We start with a 79-residue minibinder that has no settled way of sitting on its target, the caffeyl-CoA reductase-Etf complex subunit CarD from the TACK group. All the structures here are computed rather than measured, so every effect on binding is a prediction too.

Here is the target: MEIVVCVKVVPKVEQVRLDPITKTVDRTSAENELNDADKNAVEAALQLKDRYGSRVTVLSMGPLFFEPLLKLCVAMGADDAILLSDKAFAGADTYATSYVLAQAIKRLRPDIILCGESTSDSGTAQVPPQIAEWLGYPNISYVSHISIEDRVVVAKRTVKGGYEVVKVPLPVVMSVELGSNTPRFPDFKRKRWAEREFKITIWTANDLELDLNLTGKTGSKTEVIELHPIAPPQRLRKFLEGSEEEKARAIIKIIRESKG

And here is the starting binder: DEDLREVENSDAQILAFIASPPDDPDRPARISLLMYRDADGRVHANPFASDTDAAPSGEYTGRVRFQGQEYEVKVRITH

This is the structural model for those sequences.
């Protein structure tokens, strides 16, 4: 049984650059992390692997600097990781992103596709339903528990006023409810192996059958049209002490705190 | 300078701002961006697509801080 988990990288609240003097790989240079709901999706896949012997592939679309976080998913227990990375994918909104993810999923031919479900109040139009639409697969949202009976998924999902249990044939797209499980910590030996020796697979546009008009900025309904630097207020004249990391963190914090 | 470039190149960030459409200030949307500095030192901001499908069509303006510099960003959403 093949499981694909789609994940995305999100910022931490306050990011600080690491000291460039050290060459140690114990810390990420970017203060990015996996989306919390996507951590729940990875864990759900790993529980299915533990219970049924499923094979788990983590899939993401983004720049090459996403690699360390995909290696973290491998460190947690995922069998493989694929990063979709190409200039043609730049500037993609959810519509263009879900198209490329769906085309990669077609190549992988999984039985189950798992995604994170961030919140119920901000999004009814999300990447998981869009992937399911591109694939022609059933989509089950707010899933808190998954079991497999032959070629049928039995999923418990949260609905208004309670829950329901749904039986759906494979293949199926499911979004895992935020907080529905506790994501495991990576084994230290596996984490070290993943960081040093595991090689993620990188697919470009040439590795997929794509209509490039549906990719990236061109395929998107959302576009950044202006980006302008703003001069900081003059009253932020504070002398900072400490390591370079501590200075950078303090400066970012001061700027954020002065923003109205 | 080489050390500053190395740190900057490793600190691409996913940032968000909250903005309302010009015609409906009571309908805030969260707009997420992938921001990074390329090898030529140019800063890029691309939509990061988790929240934009909930927002009505329109132009949204907000502010984000990236690498100690504040930016004003305008985003167009078309449905």
């Amino acid at each position: 049984m093949e499981i694909v988990v789609c994940v995305k990288v999100v910022p931490k609240v306050e990011q600080v650059r690491l000291d460039p003097i050290t060459k140690t790989v114990d810390r990420t240079s970017a203060e990015n992390e996996l989306n919390d709901a996507d951590k729940n999706a990875v864990e759900a896949a790993l529980q299915l692997k533990d219970r049924y012997g499923s094979r788990v592939t983590v899939l993401s679309m983004g720049p090459l600097f996403f690699e360390p976080l995909l290696k973290l998913c491998v460190a947690m227990g995922a069998d493989d990781a694929i990063l979709l990375s190409d200039k043609a994918f730049a500037g993609a909104d959810t519509y263009a992103t879900s198209y490329v993810l769906a085309q990669a999923i077609k190549r992988l031919r999984p039985d189950i596709i798992l995604c994170g479900e961030s919140t119920s109040d901000s999004g009814t139009a999300q990447v998981p339903p869009q992937i399911a639409e591109w694939l022609g697969y059933p989509n089950i949202s707010y899933v808190s528990h998954i079991s497999i009976e032959d070629r049928v998924v039995v999923a418990k999902r949260t609905v208004k006023g309670g829950y329901e249990v749904v039986k759906v044939p494979l293949p199926v797209v499911m979004s895992v409810e935020l907080g529905s499980n506790t994501p495991r910590f990576p084994d230290f030996k596996r984490k070290r192996w993943a960081e040093r020796e595991f090689k993620i697979t990188i697919w470009t546009a040439n590795d997929l059958e794509l209509d490039l008009n549906l990719t990236g900025k061109t395929g998107s309904k959302t576009e950044v049209i202006e980006l302008h630097p703003i001069a900081p207020p003059q009253r932020l004249r504070k002398f900072l002490e400490g390591s370079e990391e501590e200075k950078a963190r303090a400066i970012i914090k001061i700027i954020r705190e002065s923003k109205g | 300078d080489e050390d500053l470039r190395e740190v900057e190149n490793s600190d691409a960030q996913i940032l968000a701002f909250i903005a309302s459409p010009p015609d409906d200030p009571d309908r805030p949307a969260r707009i997420s961006l992938l921001m990074y500095r390329d090898a030529d030192g140019r800063v890029h901001a691309n939509p990061f697509a988790s929240d934009t499908d909930a927002a009505p069509s329109g132009e949204y303006t907000g502010r984000v801080r990236f690498q100690g510099q504040e930016y004003e960003v305008k985003v167009r959403i078309t449905h």

Each variant makes its swaps in the best binder so far, the incumbent, and is judged against it.

We begin with L33M+K74L, which is predicted to impair binding. A branched leucine in the binder's second strand becomes a flexible methionine, and a lysine in its fifth strand gives way to an uncharged leucine. Neither design docks convincingly, so contacts cannot explain the loss. We keep the starting sequence.

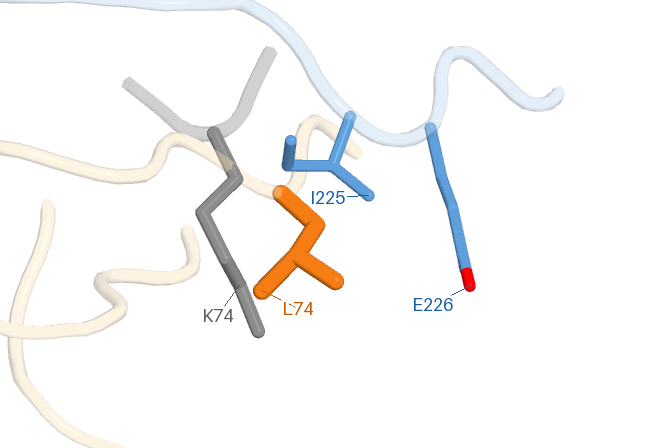
K74L with target Ile225 and Glu226; in the close-ups, the old side chain is gray, the new one orange and target residues blue. These views use one predicted model apiece and draw its polar contacts as dashes; the description keeps to bonds found in a majority of the models.

V75T leaves predicted binding about where it was. Threonine keeps valine's branched shape at this fifth-strand position but trades a methyl for a hydroxyl. It rests against target Val224, whereas the valine had no reliable placement. That contact brings no clear advantage, and the incumbent stays.

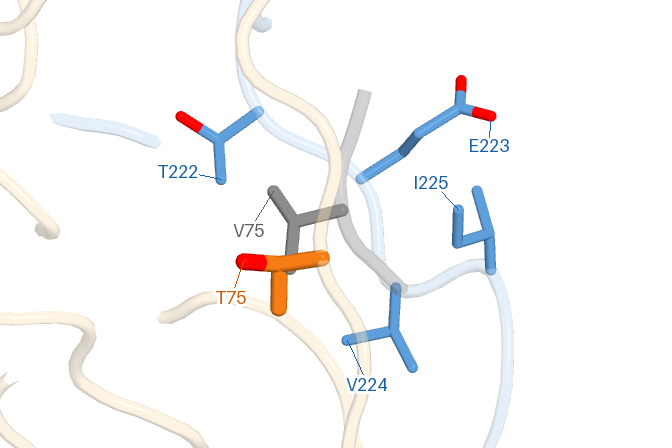
V75T beside the target stretch from Thr222 to Ile225.

The calculation is also indifferent to D53G+Q67Y. Both swaps are in binder loops, one removing a negative charge and loosening the backbone, the other adding an aromatic ring. The binder's placement is uncertain before and after, and neither swap is kept.

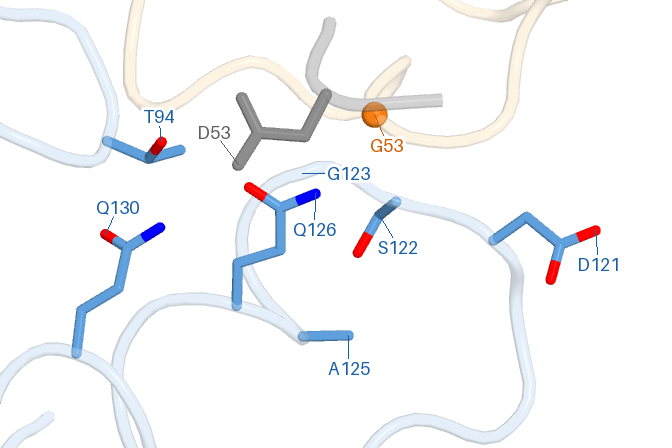
D53G with target residues including Thr94, Asp121 and Gln126.

With P47N, expected affinity again hardly moves. Replacing proline in the third strand frees a backbone NH and adds a polar amide, both able to form hydrogen bonds. Yet no definite binding arrangement emerges, so proline remains.

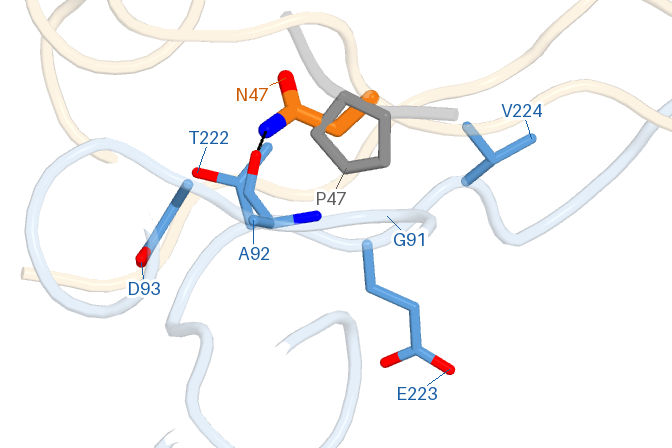
P47N between target Gly91 to Asp93 and Thr222 to Val224.

Next comes F48Y+V75T, and it is predicted to improve binding. The binder now has a defined seat. In its third strand, Tyr48 lies against target Val9 and Phe66 and hydrogen-bonds to the Val9 backbone, while binder Thr75 meets target Val224.

Since V75T alone made little difference, we can infer that the tyrosine matters, by itself or together with the threonine. Its ring suits the nonpolar neighbors, and its hydroxyl offers a bond that phenylalanine cannot. Both swaps go forward.

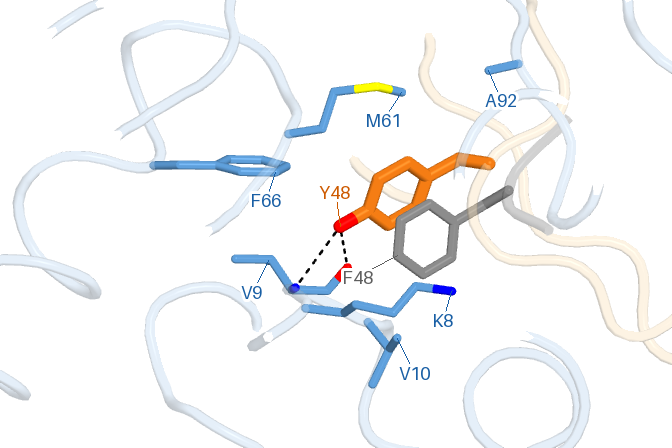
F48Y among target residues including Lys8, Val9 and Phe66.

N46Q+R76M is expected to reduce affinity sharply. In the incumbent, third-strand Asn46 touches target Gly91 and hydrogen-bonds to target Lys217. Fifth-strand Arg76 leans on target Ile225 and holds target Glu223 through both a backbone hydrogen bond and a salt bridge. With the amide lengthened and the positive charge gone, the binder no longer docks reliably. Either swap could be responsible, and both are dropped.

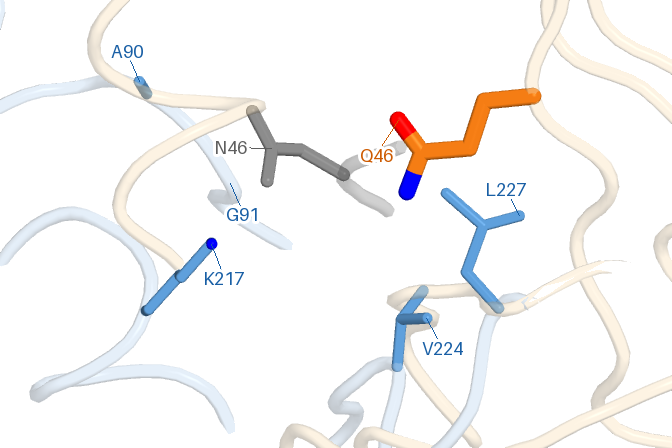
N46Q, with the variant laid onto the earlier design's pose, near target Gly91 and Lys217.

The calculation favors A49G. The third-strand alanine only grazes target Lys8, Ala92, Thr94 and Gly123, whereas glycine makes a backbone-to-backbone hydrogen bond with Ala92. Losing the methyl probably gives the main chain the room or flexibility to reach that partner. Gly49 joins the incumbent.

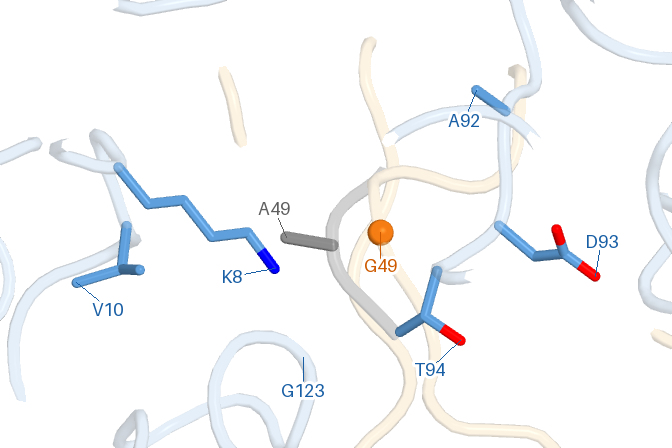
A49G with target Lys8, Ala92, Thr94 and Gly123 among its neighbors.

P47V is predicted to improve binding by a wide margin. The proline contacts target Gly91, Thr222, Glu223 and Val224; valine sits against Asp93, Thr222 and Glu223. The binder's second strand also engages, with Arg30 meeting target Ser122 and Ser32 touching and hydrogen-bonding to target Asp121, although binder Gly49 loses its bond to target Ala92.

Asparagine at this position did nothing in the starting background, so removing proline may not be the whole story. Valine is compact, nonpolar and well suited to a strand, which plausibly helps. We carry it forward.

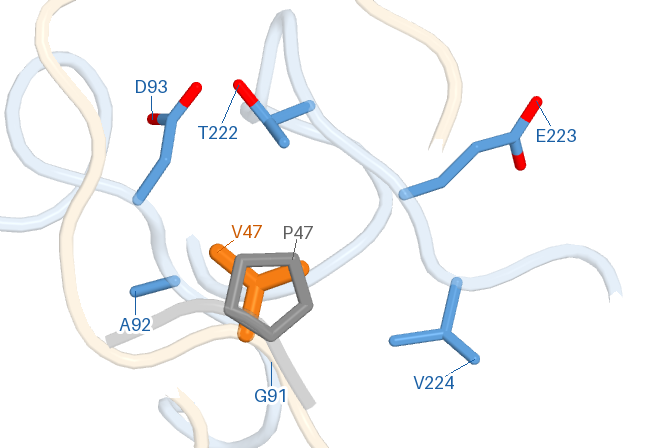
P47V amid target residues including Asp93, Thr222 and Glu223.

At the same position, V47K is strongly disfavored by the calculation. Lysine hydrogen-bonds to the backbone of target Ala92 and still touches Thr222, but the packing with Asp93 and Glu223 goes and the binder shifts. Binder Arg30 and Ser32 let go of target Ser122 and Asp121. New contacts, including a salt bridge from binder Asp51 to target Lys8, do not compensate. A long, charged side chain seems a poor fit here, and valine stays.

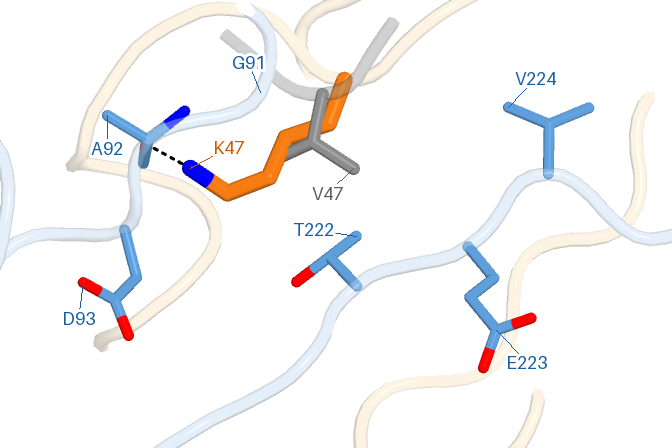
V47K with target residues including Ala92, Asp93 and Thr222.

For Y48W+E70R, the prediction is a large loss of affinity. Tryptophan keeps the hydrogen bond to target Val9 and the contact with Phe66, but lies against Met61, Gly62 and Pro63 instead of Lys8. Binder Gly49 and Ser50 gain backbone bonds, while Arg30 and Ser32 lose their hold.

In the fifth strand, Arg70 preserves the glutamate's backbone bond and packing with target Ile230. That makes the bulkier ring a natural suspect, but the charge reversal could contribute too. The incumbent stands.

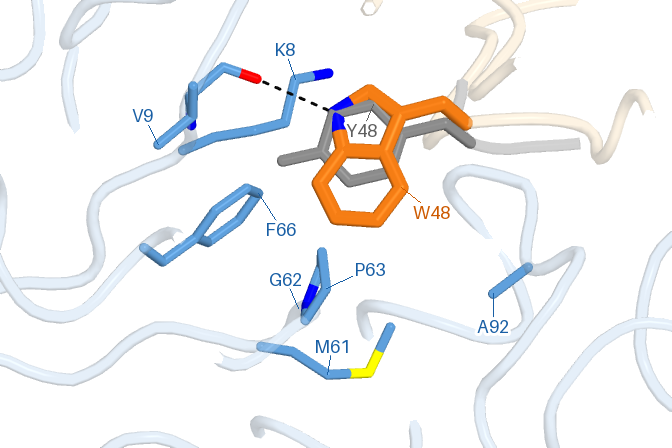
Y48W near target Lys8, Val9, Met61 to Pro63, and Phe66.

V43W+E59Y has no appreciable effect on predicted binding. Despite its size, tryptophan in the third strand only brushes target Leu227, as valine does. Tyrosine in the fourth strand rests on target Ile225, as glutamate does. Contacts appear near the binder's N-terminus, but the salt bridge from binder Lys74 to target Glu226 disappears. The rings apparently add little, and we keep neither.

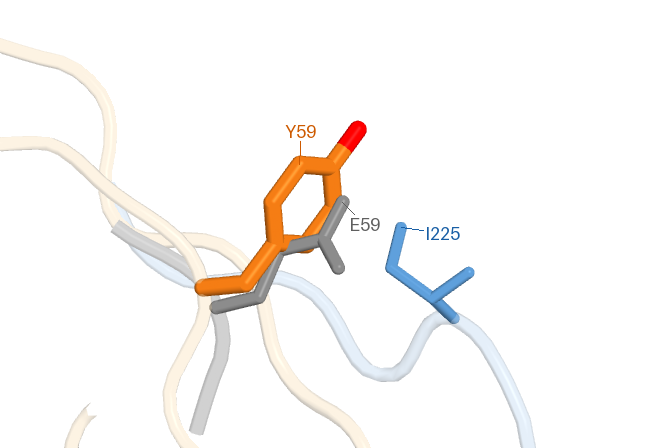
E59Y next to target Ile225.

Q13E+S50T is expected to reduce affinity. First-strand Gln13 lies against target Ala30, while its glutamate replacement merely skims target Arg27. In the third strand, threonine retains a backbone bond to target Thr94 but loses serine's hydrogen bond and packing with Thr222. The extra methyl may crowd that spot, though we cannot separate its effect from the new charge. Gains at binder Ala45 and Val47 do not rescue the pair, and it is set aside.

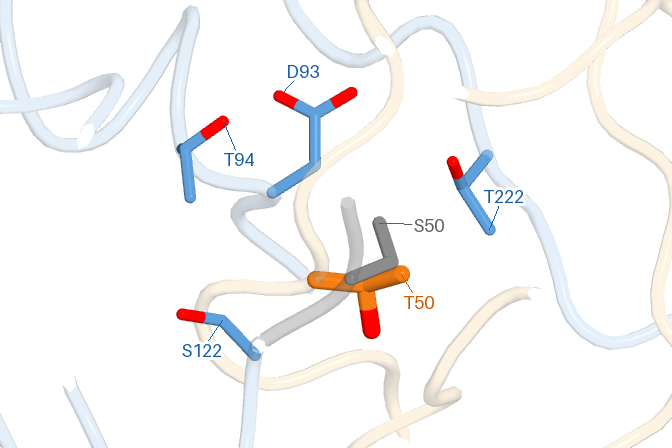
S50T with target Asp93, Thr94, Ser122 and Thr222.

Now take V47T+D53E, which is predicted to impair binding severely. Binder Thr47 hydrogen-bonds to target Thr222 but gives up valine's contact with Asp93. In the binder loop, the longer Glu53 leaves target Gln126 to bond with Thr94 and touch Thr222.

Those new bonds sound attractive, but the binder shifts, its Ser32 releases target Asp121, and its Ser50 loses the hydrogen bond to target Thr222. The new polar contacts may compete with the existing arrangement. Neither swap can be blamed alone, and neither is retained.

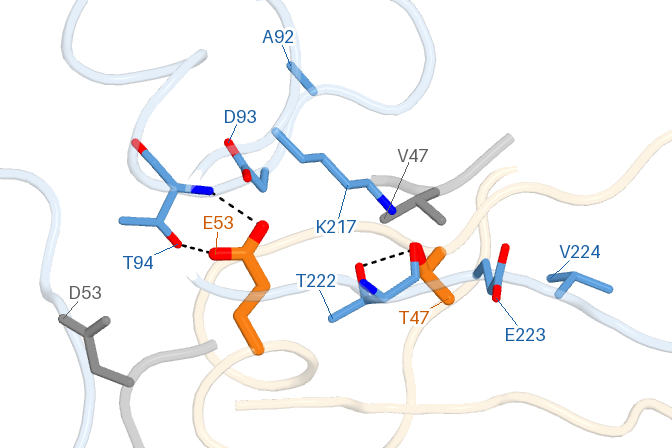
V47T+D53E with target residues including Asp93, Thr94, Thr222 and Glu223.

R5F+N9E is expected to enhance affinity. In the incumbent, neither of these N-terminal loop residues has a lasting partner. Phe5 now nestles against target Gly62, Pro63, Ser85, Asp86 and Ala90, and its backbone bonds to that of Leu64. Binder Glu9 meets target Phe65, which binder Leu34 ceases to touch.

A broad, nonpolar ring is a plausible match for proline, alanine and exposed backbone, though the credit belongs to the pair. With this loop drawn into the interface, the variant becomes the incumbent.

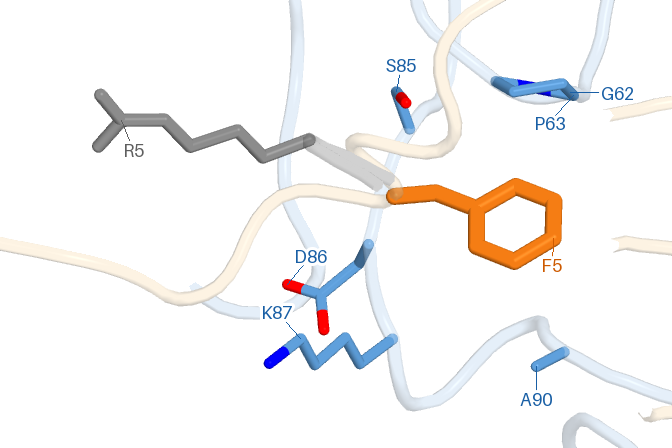
R5F, with the old binder laid onto the new pose, near target Pro63, Ser85, Asp86 and Ala90.

E8P+F17L is favored by the calculation as well. The local contacts do not tell us why: binder position 8 only glances off target Phe65 either way, and first-strand position 17 has no persistent contact before or after.

Proline may stiffen the loop, since binder Glu2 and Phe5 gain backbone hydrogen bonds to target Lys87 and Ser85, respectively. There are costs too. Binder Asp3 approaches the like-charged target Asp86, and binder Ile14, Ala16 and Ser50 shed contacts. Both swaps are carried forward.

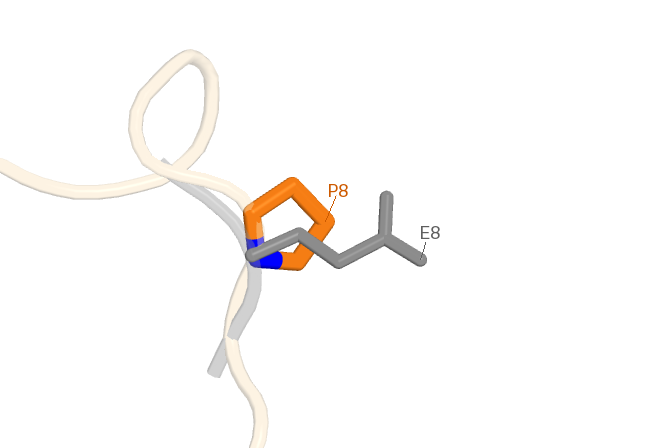
E8P, with no target residue close enough to be drawn.

E6D comes out about even in predicted binding. The loop side chain shortens by a methylene, keeps its charge and still rests on target Leu64, so its length seems to matter little. Binder Leu4 picks up target Thr204, while binder Ser50 loses a backbone bond to target Thr124. We stay with glutamate.

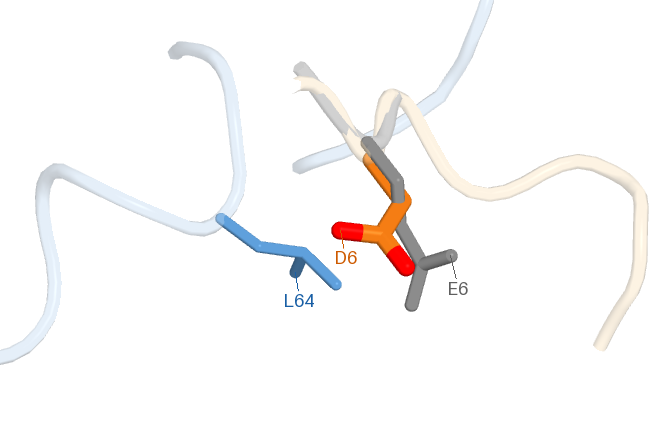
E6D beside target Leu64.

The calculation disfavors Y48N+E70D. Binder Asn48 keeps a backbone bond to target Lys8, but loses tyrosine's packing against Lys8 and Phe66 and its hydrogen bond to Val9. Binder Ser32 also parts from target Asp121. Meanwhile, binder Asp70 holds target Ile230 just as glutamate does. The missing ring and reach are therefore the likelier cause, though the pairing leaves that unproven. The incumbent is unchanged.

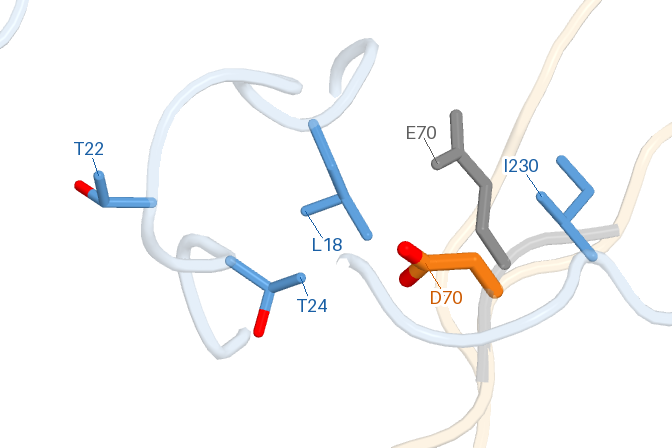
E70D with target Leu18, Thr22, Thr24 and Ile230.

The best design overall thus carries R5F+E8P+N9E+F17L+P47V+F48Y+A49G+V75T. It is predicted to bind far better than the start, with a confidently modeled interface.

Its sequence is: DEDLFEVPESDAQILALIASPPDDPDRPARISLLMYRDADGRVHANVYGSDTDAAPSGEYTGRVRFQGQEYEVKTRITH

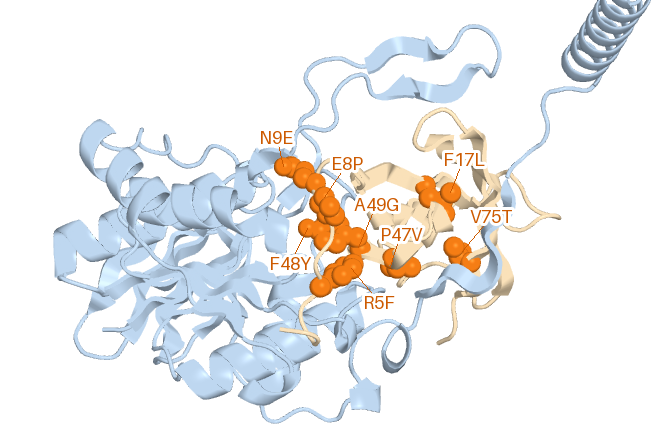
The whole final complex, with the target pale blue, the binder pale orange and side chains that differ from the start as orange spheres.

So what does this target want from a binder? The predictions favor a closely fitted third strand. That means a compact, nonpolar valine at 47 against target Asp93, Thr222 and Glu223, and a tyrosine at 48 that reaches both target Phe66 and the Val9 backbone. Small residues follow, glycine at 49 and probably serine at 50, near target Thr94. Alongside, binder Arg30 and Ser32 supply polar contacts to the target loop around Asp121.

The favored models also pair the backbone of the binder's fifth strand with the target from Glu223 to Ile230, with the small, branched binder Thr75 on target Val224. In the N-terminal loop, they favor aromatic Phe5 against target Pro63 and Ala90, together with Glu9, which ends up hydrogen-bonded to target Asn32. Binder Pro8 and Leu17 help as a pair, perhaps indirectly.

The predictions argue against lysine at binder position 47. From paired swaps, they also caution against threonine at 47 or 50, a larger or smaller replacement for Tyr48, and changing Asn46 and Arg76 together. Above all, they discourage gaining a hydrogen bond at the price of unseating the contacts around it.